The target is the protein archease, from the TACK group.

Target sequence: MGVIRFLDHPSDVYIEVEADSLEEAYALSGVALYQVMTDVETIEKRESINVEVSGYDLYSLLYNWLEELLYLFDAKGFLGSEVKVDNIGKAGDEFKLKAVVVGEKYDPSKHPSKTGVKAVTYHLMEIEQLDGRCRVRFVLDI

Starting minibinder sequence: SAEKEAEIARLRALLAKLPRDIAEGRVELVRLRAELAELPEGPENSFNPNPPGLTRRLQRRAIRKTEDDIEMKKDYHARLEVELAEVLAQ

Backbone model:
Amino acid sequence: MGVIRFLDHPSDVYIEVEADSLEEAYALSGVALYQVMTDVETIEKRESINVEVSGYDLYSLLYNWLEELLYLFDAKGFLGSEVKVDNIGKAGDEFKLKAVVVGEKYDPSKHPSKTGVKAVTYHLMEIEQLDGRCRVRFVLDI
Amino acid sequence: SAEKEAEIARLRALLAKLPRDIAEGRVELVRLRAELAELPEGPENSFNPNPPGLTRRLQRRAIRKTEDDIEMKKDYHARLEVELAEVLAQ
């Protein structure tokens, strides 16, 4: 069972995710990004986008993953409500993530404007895998 | 053992590659900063997609990402040095 928590931070958004797998934790991190920006429950499942990213470790993989999702909104107006990370695996010296993001284009009459996200950061980023659970923490610059 | 020697070779290859990647990142930073200075002004902090100033916002994010990647690669290099030292001591 996966959980998203918004932790106290004086000026930015600090997010914690717990899940039963690394894939699920990264998926919930993506949902949390869109939940910061709008009410995810208002986003209909009209189209899907395949996303592939890589990183040289799990931290850069998480950073690149969240940055791609932010790019989908900033440049293409896409808001995701459902995220499935199909696989996080190692190919040679790189980690690779393959996912499907389901949602729709932003519509200001439908999707409330909550918080604009300026950037994903490495600040306070944590990735722990312990006792069959995964915990991920990260900060979004707003 | 063959497994130990393969791990040593992997670590040494990464340790040789990372300083080059960091140097390339520094060169890219110079380019990105010069390009930012040439972009027209405009509001950047809009919730709406494709706001005026989106190009400047994306450029600033590219700079920040490059800065962050350099710092993370420096940290990764330091961790790999420790890992190699531990493997060699076995």
């Amino acid at each position: 069972m996966g959980v998203i928590r918004f932790l106290d931070h004086p000026s930015d958004v600090y997010i914690e995710v717990e899940a039963d797998s690394l894939e699920e934790a990264y998926a919930l991190s993506g949902v949390a990004l869109y939940q910061v920006m709008t009410d995810v429950e208002t986003i209909e499942k009209r189209e899907s986008i395949n996303v592939e990213v890589s990183g040289y470790d799990l931290y850069s993989l998480l950073y690149n993953w969240l940055e791609e999702l932010l790019y989908l909104f900033d440049a293409k107006g896409f808001l995701g409500s459902e995220v499935k990370v199909d696989n996080i695996g190692k190919a040679g010296d790189e980690f690779k993530l393959k996912a499907v993001v389901v949602g729709e284009k932003y519509d200001p009459s439908k999707h409330p404007s909550k918080t604009g996200v300026k950037a994903v950061t490495y600040h306070l980023m944590e990735i722990e895998q312990l006792d069959g659970r995964c915990r991920v923490r990260f900060v979004l610059d707003i | 053992s063959a497994e130990k020697e393969a791990e040593i070779a992997r670590l040494r290859a990464l340790l040789a590659k990372l300083p080059r990647d960091i140097a390339e990142g520094r060169v890219e930073l110079v380019r990105l900063r010069a390009e930012l200075a040439e972009l027209p002004e405009g509001p950047e902090n809009s919730f709406n997609p494709n706001p005026p100033g989106l190009t400047r916002r994306l450029q600033r994010r590219a700079i920040r990402k490059t800065e962050d990647d350099i710092e993370m690669k420096k940290d990764y290099h330091a961790r790999l040095e420790v890992e190699l030292a531990e493997v060699l001591a076995q």

All structures and outcomes described here come from computational prediction and scoring of the binding interface, not from measurement.

The first variant changes binder leucine 14 to lysine and lysine 73 to tyrosine. Leu14 rests against target Asp93, while Lys73 contacts target Tyr56 and forms a backbone hydrogen bond with it. The pair is predicted to be neutral, so the starting design remains the baseline. Both new residues keep their partners, although the hydrogen bond is lost.

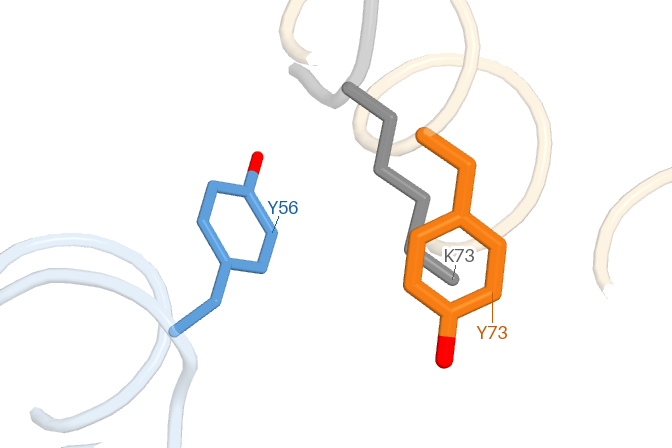
Lysine 73 to tyrosine beside target Tyr56, with the old side chain gray, the new one orange and target residues blue. Each close-up shows one of several predicted models, with close polar atoms joined by dashes; some don't hold up in repeat predictions, and the text doesn't count them.

Three substitutions follow: phenylalanine 47 to methionine, asparagine 48 to glutamine and lysine 65 to arginine. Loop residue Phe47 lies against target Met37, Phe73, Tyr106 and Ser113, and Asn48 has no consistent partner. Lys65 contacts target Tyr63 and hydrogen-bonds to target Asn64. This variant scores above the baseline and replaces it. The partners are unchanged at all three positions, leaving the source of the gain unclear.

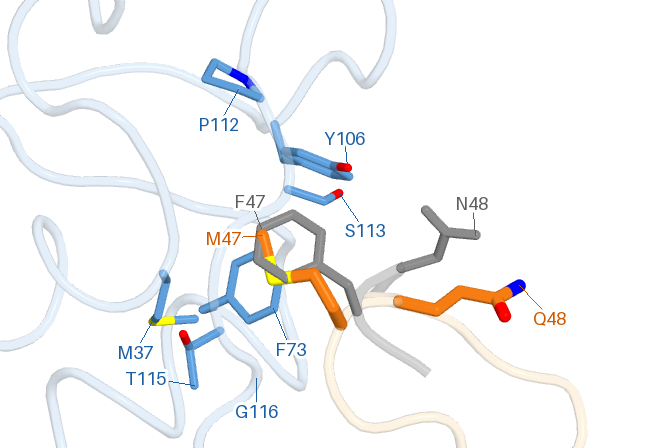
Phenylalanine 47 to methionine and asparagine 48 to glutamine near target Met37, Phe73 and Tyr106.

Next, arginine 10 changes to aspartate, proline 49 to valine and arginine 61 to lysine. Arg10 grazes target Asp93, and Pro49 nestles against target Phe73, Gly77 and Tyr106. Arg61 lies along target Leu70 and forms a salt bridge with target Asp74. The combination is predicted to be strongly deleterious and is discarded. No reliable complex emerges, and any of the three could be responsible.

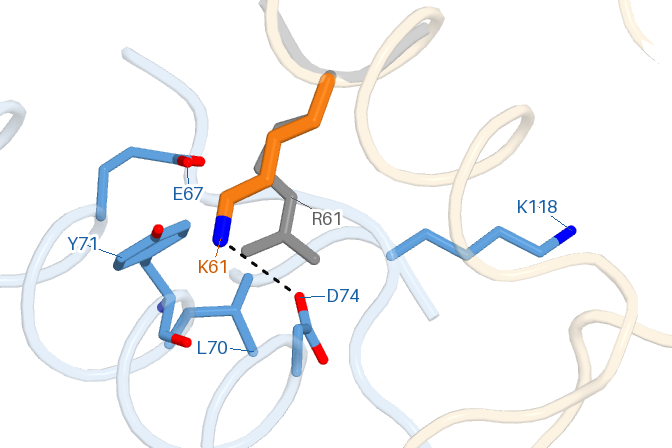
Arginine 61 to lysine among target Glu67, Leu70 and Asp74.

Another variant takes proline 49 to leucine, arginine 61 to histidine and methionine 72 to arginine. Pro49 and Arg61 have the partners just described, and Met72 touches target Tyr122. It scores below the baseline and is dropped. Leu49 retains only target Tyr106, Arg72 moves to target Ser60, and His61 hydrogen-bonds to target Glu67 and Asp74 without a salt bridge. Poorer packing and lost charge pairing may both contribute.

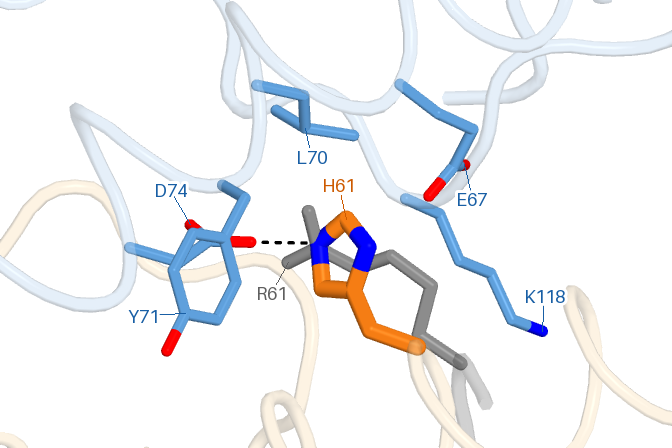
Arginine 61 to histidine near target Glu67 and Asp74.

Arginine 61 to valine, made alone, replaces the side chain that spans target Leu70 and Asp74. The result falls far below the baseline, which stands. No dependable binding arrangement is predicted, probably because short, uncharged valine can neither reach the aspartate nor pair with it.

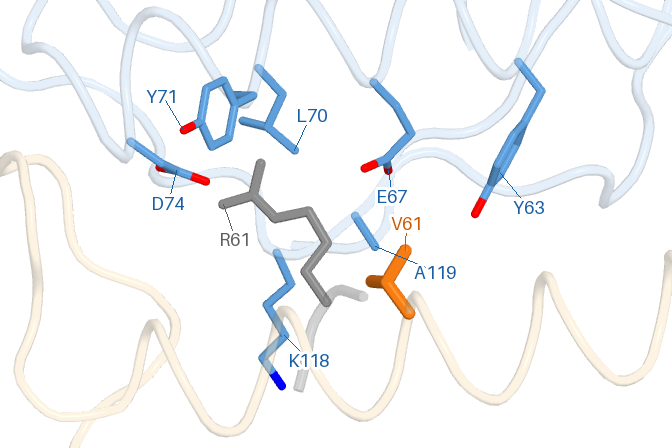
Arginine 61 to valine facing target Leu70 and Asp74.

Methionine 47 to glutamine is combined with proline 49 to histidine and arginine 65 to histidine. Met47 and Pro49 cover the target patch around Phe73 and Tyr106, while Arg65 meets target Tyr63 and Asn64. Predicted to be highly deleterious, the set is rejected. The binder's placement becomes uncertain; polar groups may suit this largely hydrophobic patch poorly, though His65 could also matter.

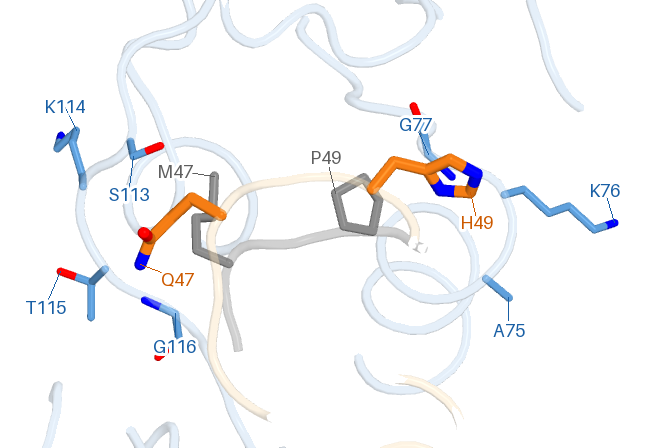
Methionine 47 to glutamine and proline 49 to histidine near target Gly77, Ser113 and Thr115.

The next substitutions are asparagine 50 to glutamate and aspartate 75 to histidine. Asn50 only brushes target Asp74, and Asp75 has no regular partner. The pair is predicted to be beneficial and enters the baseline. Glu50 makes a backbone-to-backbone hydrogen bond with target Asp74, Met47 gains target Thr115, and His75 remains free. A better-seated loop is a possible explanation.

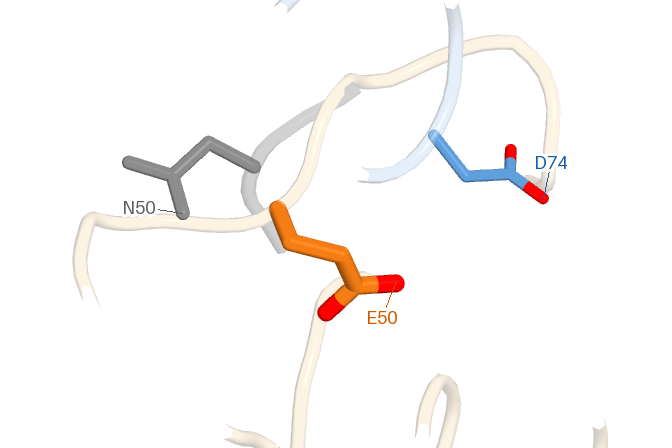
Asparagine 50 to glutamate beside target Asp74.

Leucine 14 to lysine returns, now with arginine 64 to isoleucine. Leu14 touches target Asp93, and Arg64 leans on target Ala119. This variant scores below the baseline and is set aside. Lys14 gains a salt bridge with target Asp93, but Ile64 scarcely reaches the target and the Glu50 hydrogen bond disappears. Since Lys14 appeared in a neutral variant, Ile64 is the likelier cause.

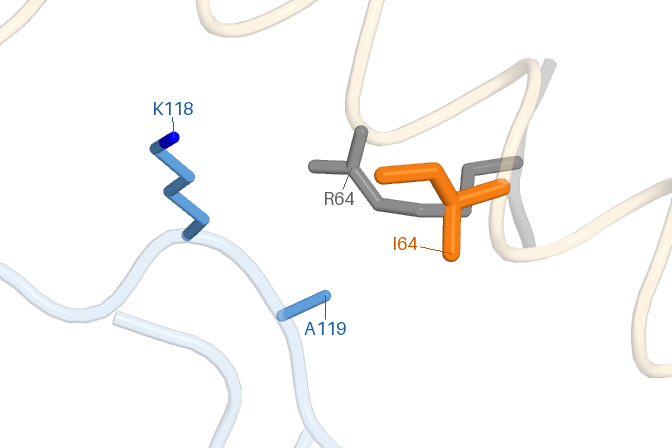
Arginine 64 to isoleucine near target Lys118 and Ala119.

Arginine 10 to methionine and glutamate 50 to leucine are tested together. In the baseline, Arg10 forms a salt bridge with target Asp93, and Glu50 has its backbone bond to target Asp74. The score drops far below the baseline, and neither is kept. Met10 loses contact, while Leu50 rests on target Ala75 without the hydrogen bond. That nonpolar contact apparently cannot replace the polar ones.

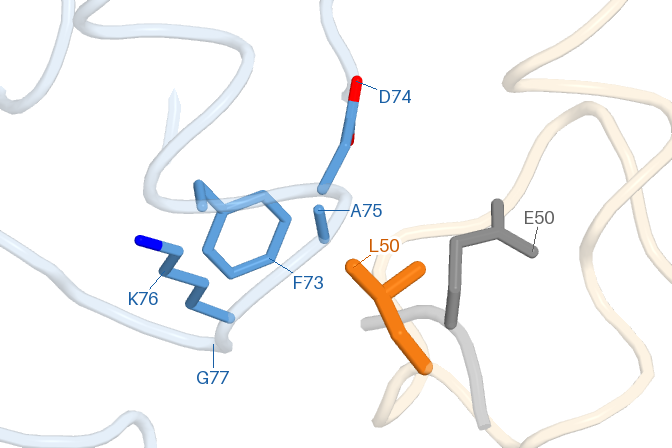
Glutamate 50 to leucine near target Asp74 and Ala75.

Proline 52 to alanine alters a residue early in the binder's second helix that has no lasting target contact. The substitution is predicted to be neutral, leaving the baseline unchanged. Ala52 also stays clear of the target, and small gains and losses elsewhere seem to cancel.

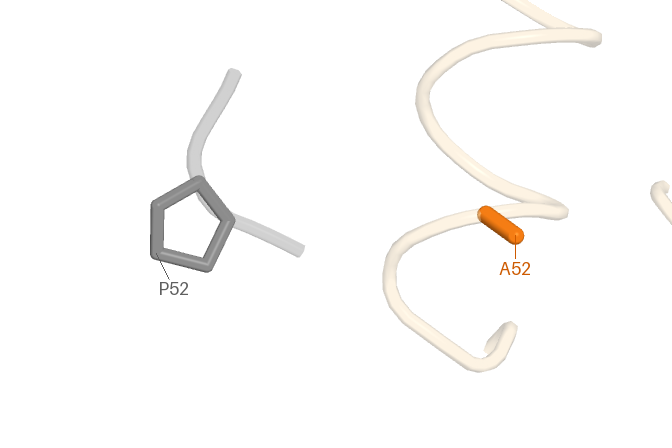
Proline 52 to alanine, with the old binder overlaid on the new pose and no target residue close enough to draw.

A further variant changes glutamate 50 to aspartate, leucine 58 to tyrosine and lysine 73 to isoleucine. Glu50 bonds to the backbone of target Asp74, Leu58 skims target Asp74 and Ala75, and Lys73 lightly touches target Tyr56. It scores far below the baseline and goes no further. Asp50 preserves the bond, Tyr58 meets target Tyr71 and Ile73 lies against target Tyr56. Met47 loses target Thr115 and Gly116, but the contacts hardly explain so large a drop.

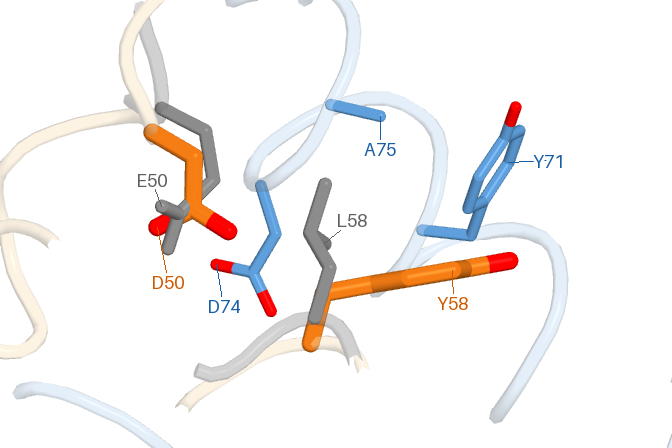
Leucine 58 to tyrosine and glutamate 50 to aspartate near target Tyr71, Asp74 and Ala75.

Arginine 57 to lysine exchanges one basic residue for another at a salt bridge with target Asp74. The prediction is beneficial, and Lys57 joins the baseline. The bridge persists, so lysine evidently supplies the charge, although the contacts do not show why it does better.

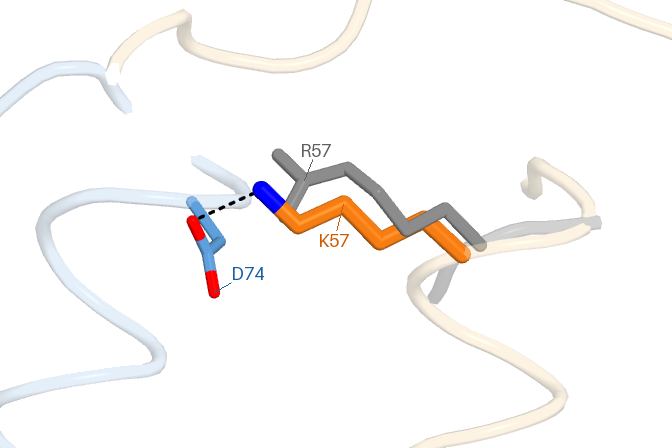
Arginine 57 to lysine beside target Asp74.

Proline 49 to methionine accompanies leucine 58 to phenylalanine and arginine 61 to lysine. Pro49 sits on the target's Phe73 patch, Leu58 against target Tyr71, Asp74 and Ala75, and Arg61 across target Leu70 and Asp74. The trio is predicted to be severely deleterious and is not retained. The complex cannot be placed with confidence. Both Lys61 variants behave this way, hinting that charge alone is insufficient, but both also replace Pro49.

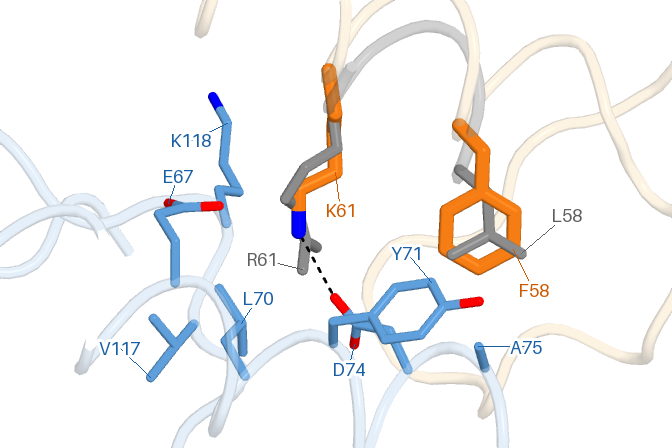
Arginine 61 to lysine and leucine 58 to phenylalanine near target Leu70, Tyr71 and Asp74.

Leucine 58 to histidine is paired with tyrosine 76 to arginine. Leu58 touches target Tyr71, Asp74 and Ala75, and Tyr76 lies against target Tyr56. Scoring far below the baseline, the variant is abandoned. His58 keeps only target Tyr71. Arg76 leaves target Tyr56 for a salt bridge with target Asp93, which binder Arg10 and Leu14 no longer touch. The lost aromatic packing and the ring at 58 are both plausible causes.

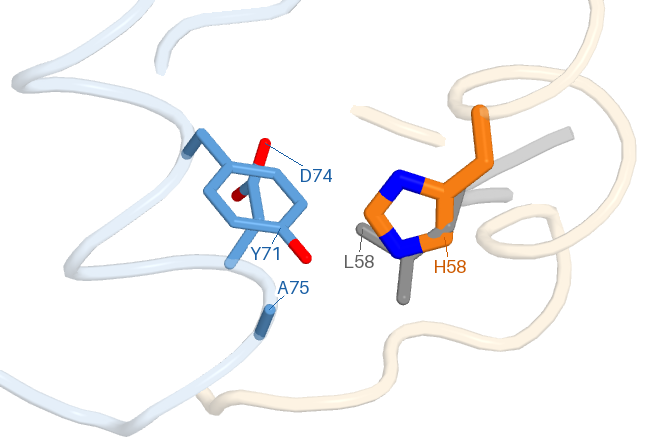
Leucine 58 to histidine near target Tyr71, Asp74 and Ala75.

Arginine 20 to aspartate and leucine 88 to glutamate involve residues with no steady hold on the target. Together they score above the baseline and are adopted. Neither new side chain engages the target, and binder Arg64 loses some packing against target Asp141, so the contacts do not account for the gain.

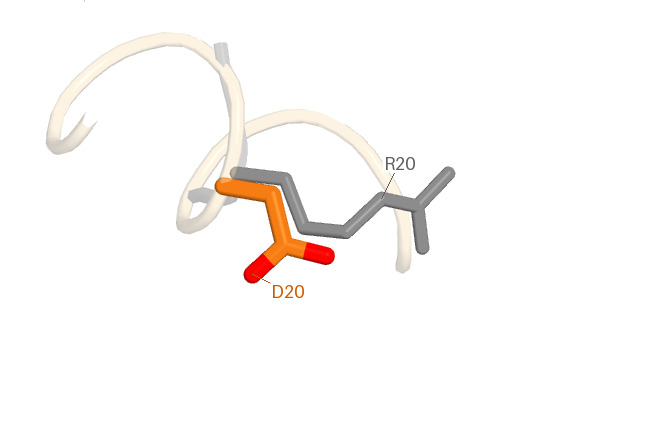
Arginine 20 to aspartate, with the old binder overlaid on the new pose and no target residue close enough to draw.

Leucine 36 to phenylalanine changes a residue in the binder's first helix that likewise lacks a target partner. It is predicted to be beneficial and is carried forward. Phe36 stays off the target, but binder Gln48 gains contact with target Phe73, and Arg61 gains a hydrogen bond to the backbone of target Val117. The larger ring may act indirectly by adjusting the binder's own packing.

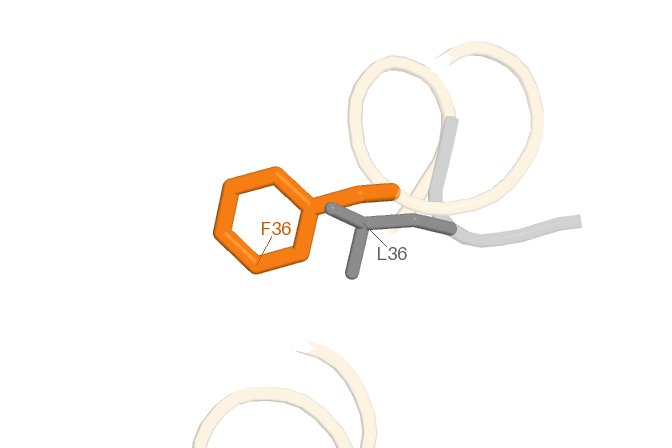
Leucine 36 to phenylalanine, with no target residue close enough to draw.

Methionine 47 to serine shortens the side chain that lies against target Met37, Phe73 and Tyr106. This single substitution scores far below the baseline and is rejected. Ser47 holds no contact, Gln48 loses its aromatic partners and the binder shifts. Because phenylalanine and methionine both fit here, the patch probably needs a large hydrophobic group.

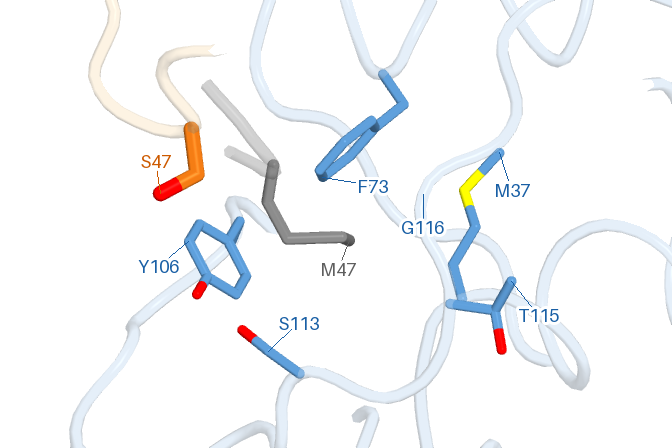
Methionine 47 to serine facing target Met37, Phe73 and Tyr106.

Another combination is arginine 10 to tyrosine, arginine 64 to glutamate and methionine 72 to leucine. The arginines form salt bridges with target Asp93 and Asp141, respectively, and Met72 sits among target Tyr59, Ser60, Tyr63 and Tyr122. The predicted effect is strongly deleterious, and the baseline holds. No trustworthy complex results. Repulsion between Glu64 and target Asp141 is plausible, but cannot be separated from the other changes.

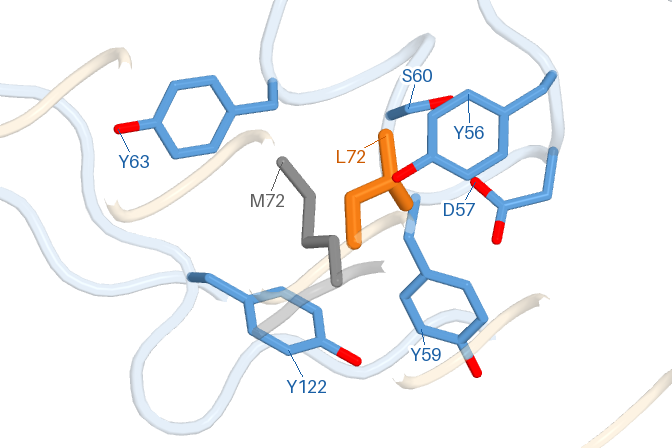
Methionine 72 to leucine near target Tyr59, Tyr63 and Tyr122, with the variant overlaid on the earlier design's pose.

Arginine 61 to asparagine is tried with tyrosine 76 to alanine. Arg61 now contacts target Glu67, Leu70 and Ala119, pairs with target Asp74, and hydrogen-bonds to the backbone of target Val117 and Lys118. Tyr76 rests on target Tyr56 and Asp57. The variant scores far below the baseline and is discarded. Asn61 keeps only the bond to target Lys118 and Ala76 loses contact, suggesting that both are too short.

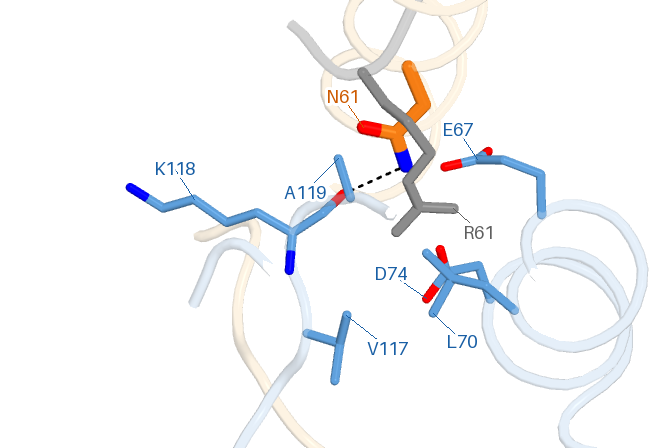
Arginine 61 to asparagine near target Asp74, Val117 and Lys118.

The best design is the baseline established by leucine 36 to phenylalanine. It also carries Asp20, Met47, Gln48, Glu50, Lys57, Arg65, His75 and Glu88, scores far above the starting design and has a confidently predicted interface.

Final sequence: SAEKEAEIARLRALLAKLPDDIAEGRVELVRLRAEFAELPEGPENSMQPEPPGLTRKLQRRAIRRTEDDIEMKKHYHARLEVELAEVEAQ

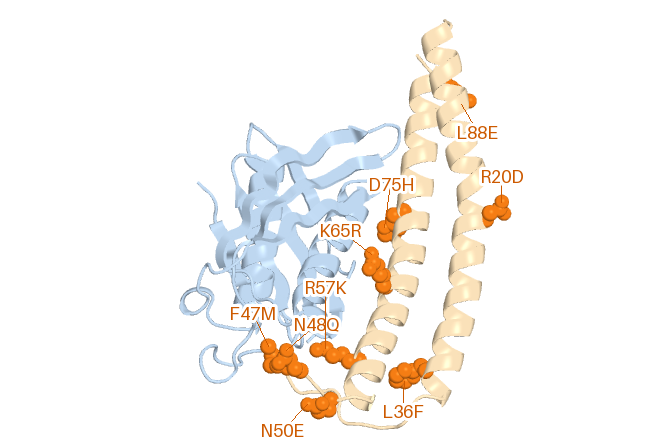
The final complex, with the target pale blue, the binder pale orange and side chains that differ from the start as orange spheres.

For this target, the predictions favor a helix presenting basic side chains to acidic residues, together with a loop covering a hydrophobic patch. The clearest preferences are for arginine at binder position 61, reaching target Asp74 and the nearby backbone, and for a large nonpolar residue such as methionine at 47, against target Met37, Phe73 and Tyr106. Lysine is favored over arginine at 57. In the final model, binder Arg10, Arg64, Arg65 and Arg79 pair with target Asp93, Asp141, Glu67 and Asp57, respectively. Binder Asp68, Met72, His75 and Tyr76 supply hydrogen bonds and packing to the target surface formed by Tyr56, Tyr59, Tyr63 and Tyr122.

The predictions argue against shortening side chains 47 and 61. On weaker evidence, drawn from combined substitutions, they also disfavor removing the positive charge at 10 or 64, placing a ring at 58, and replacing Pro49, Met72 or Tyr76. Positions away from the target deserve attention too, since phenylalanine at 36 and the acidic pair at 20 and 88 improve the prediction without making a steady contact.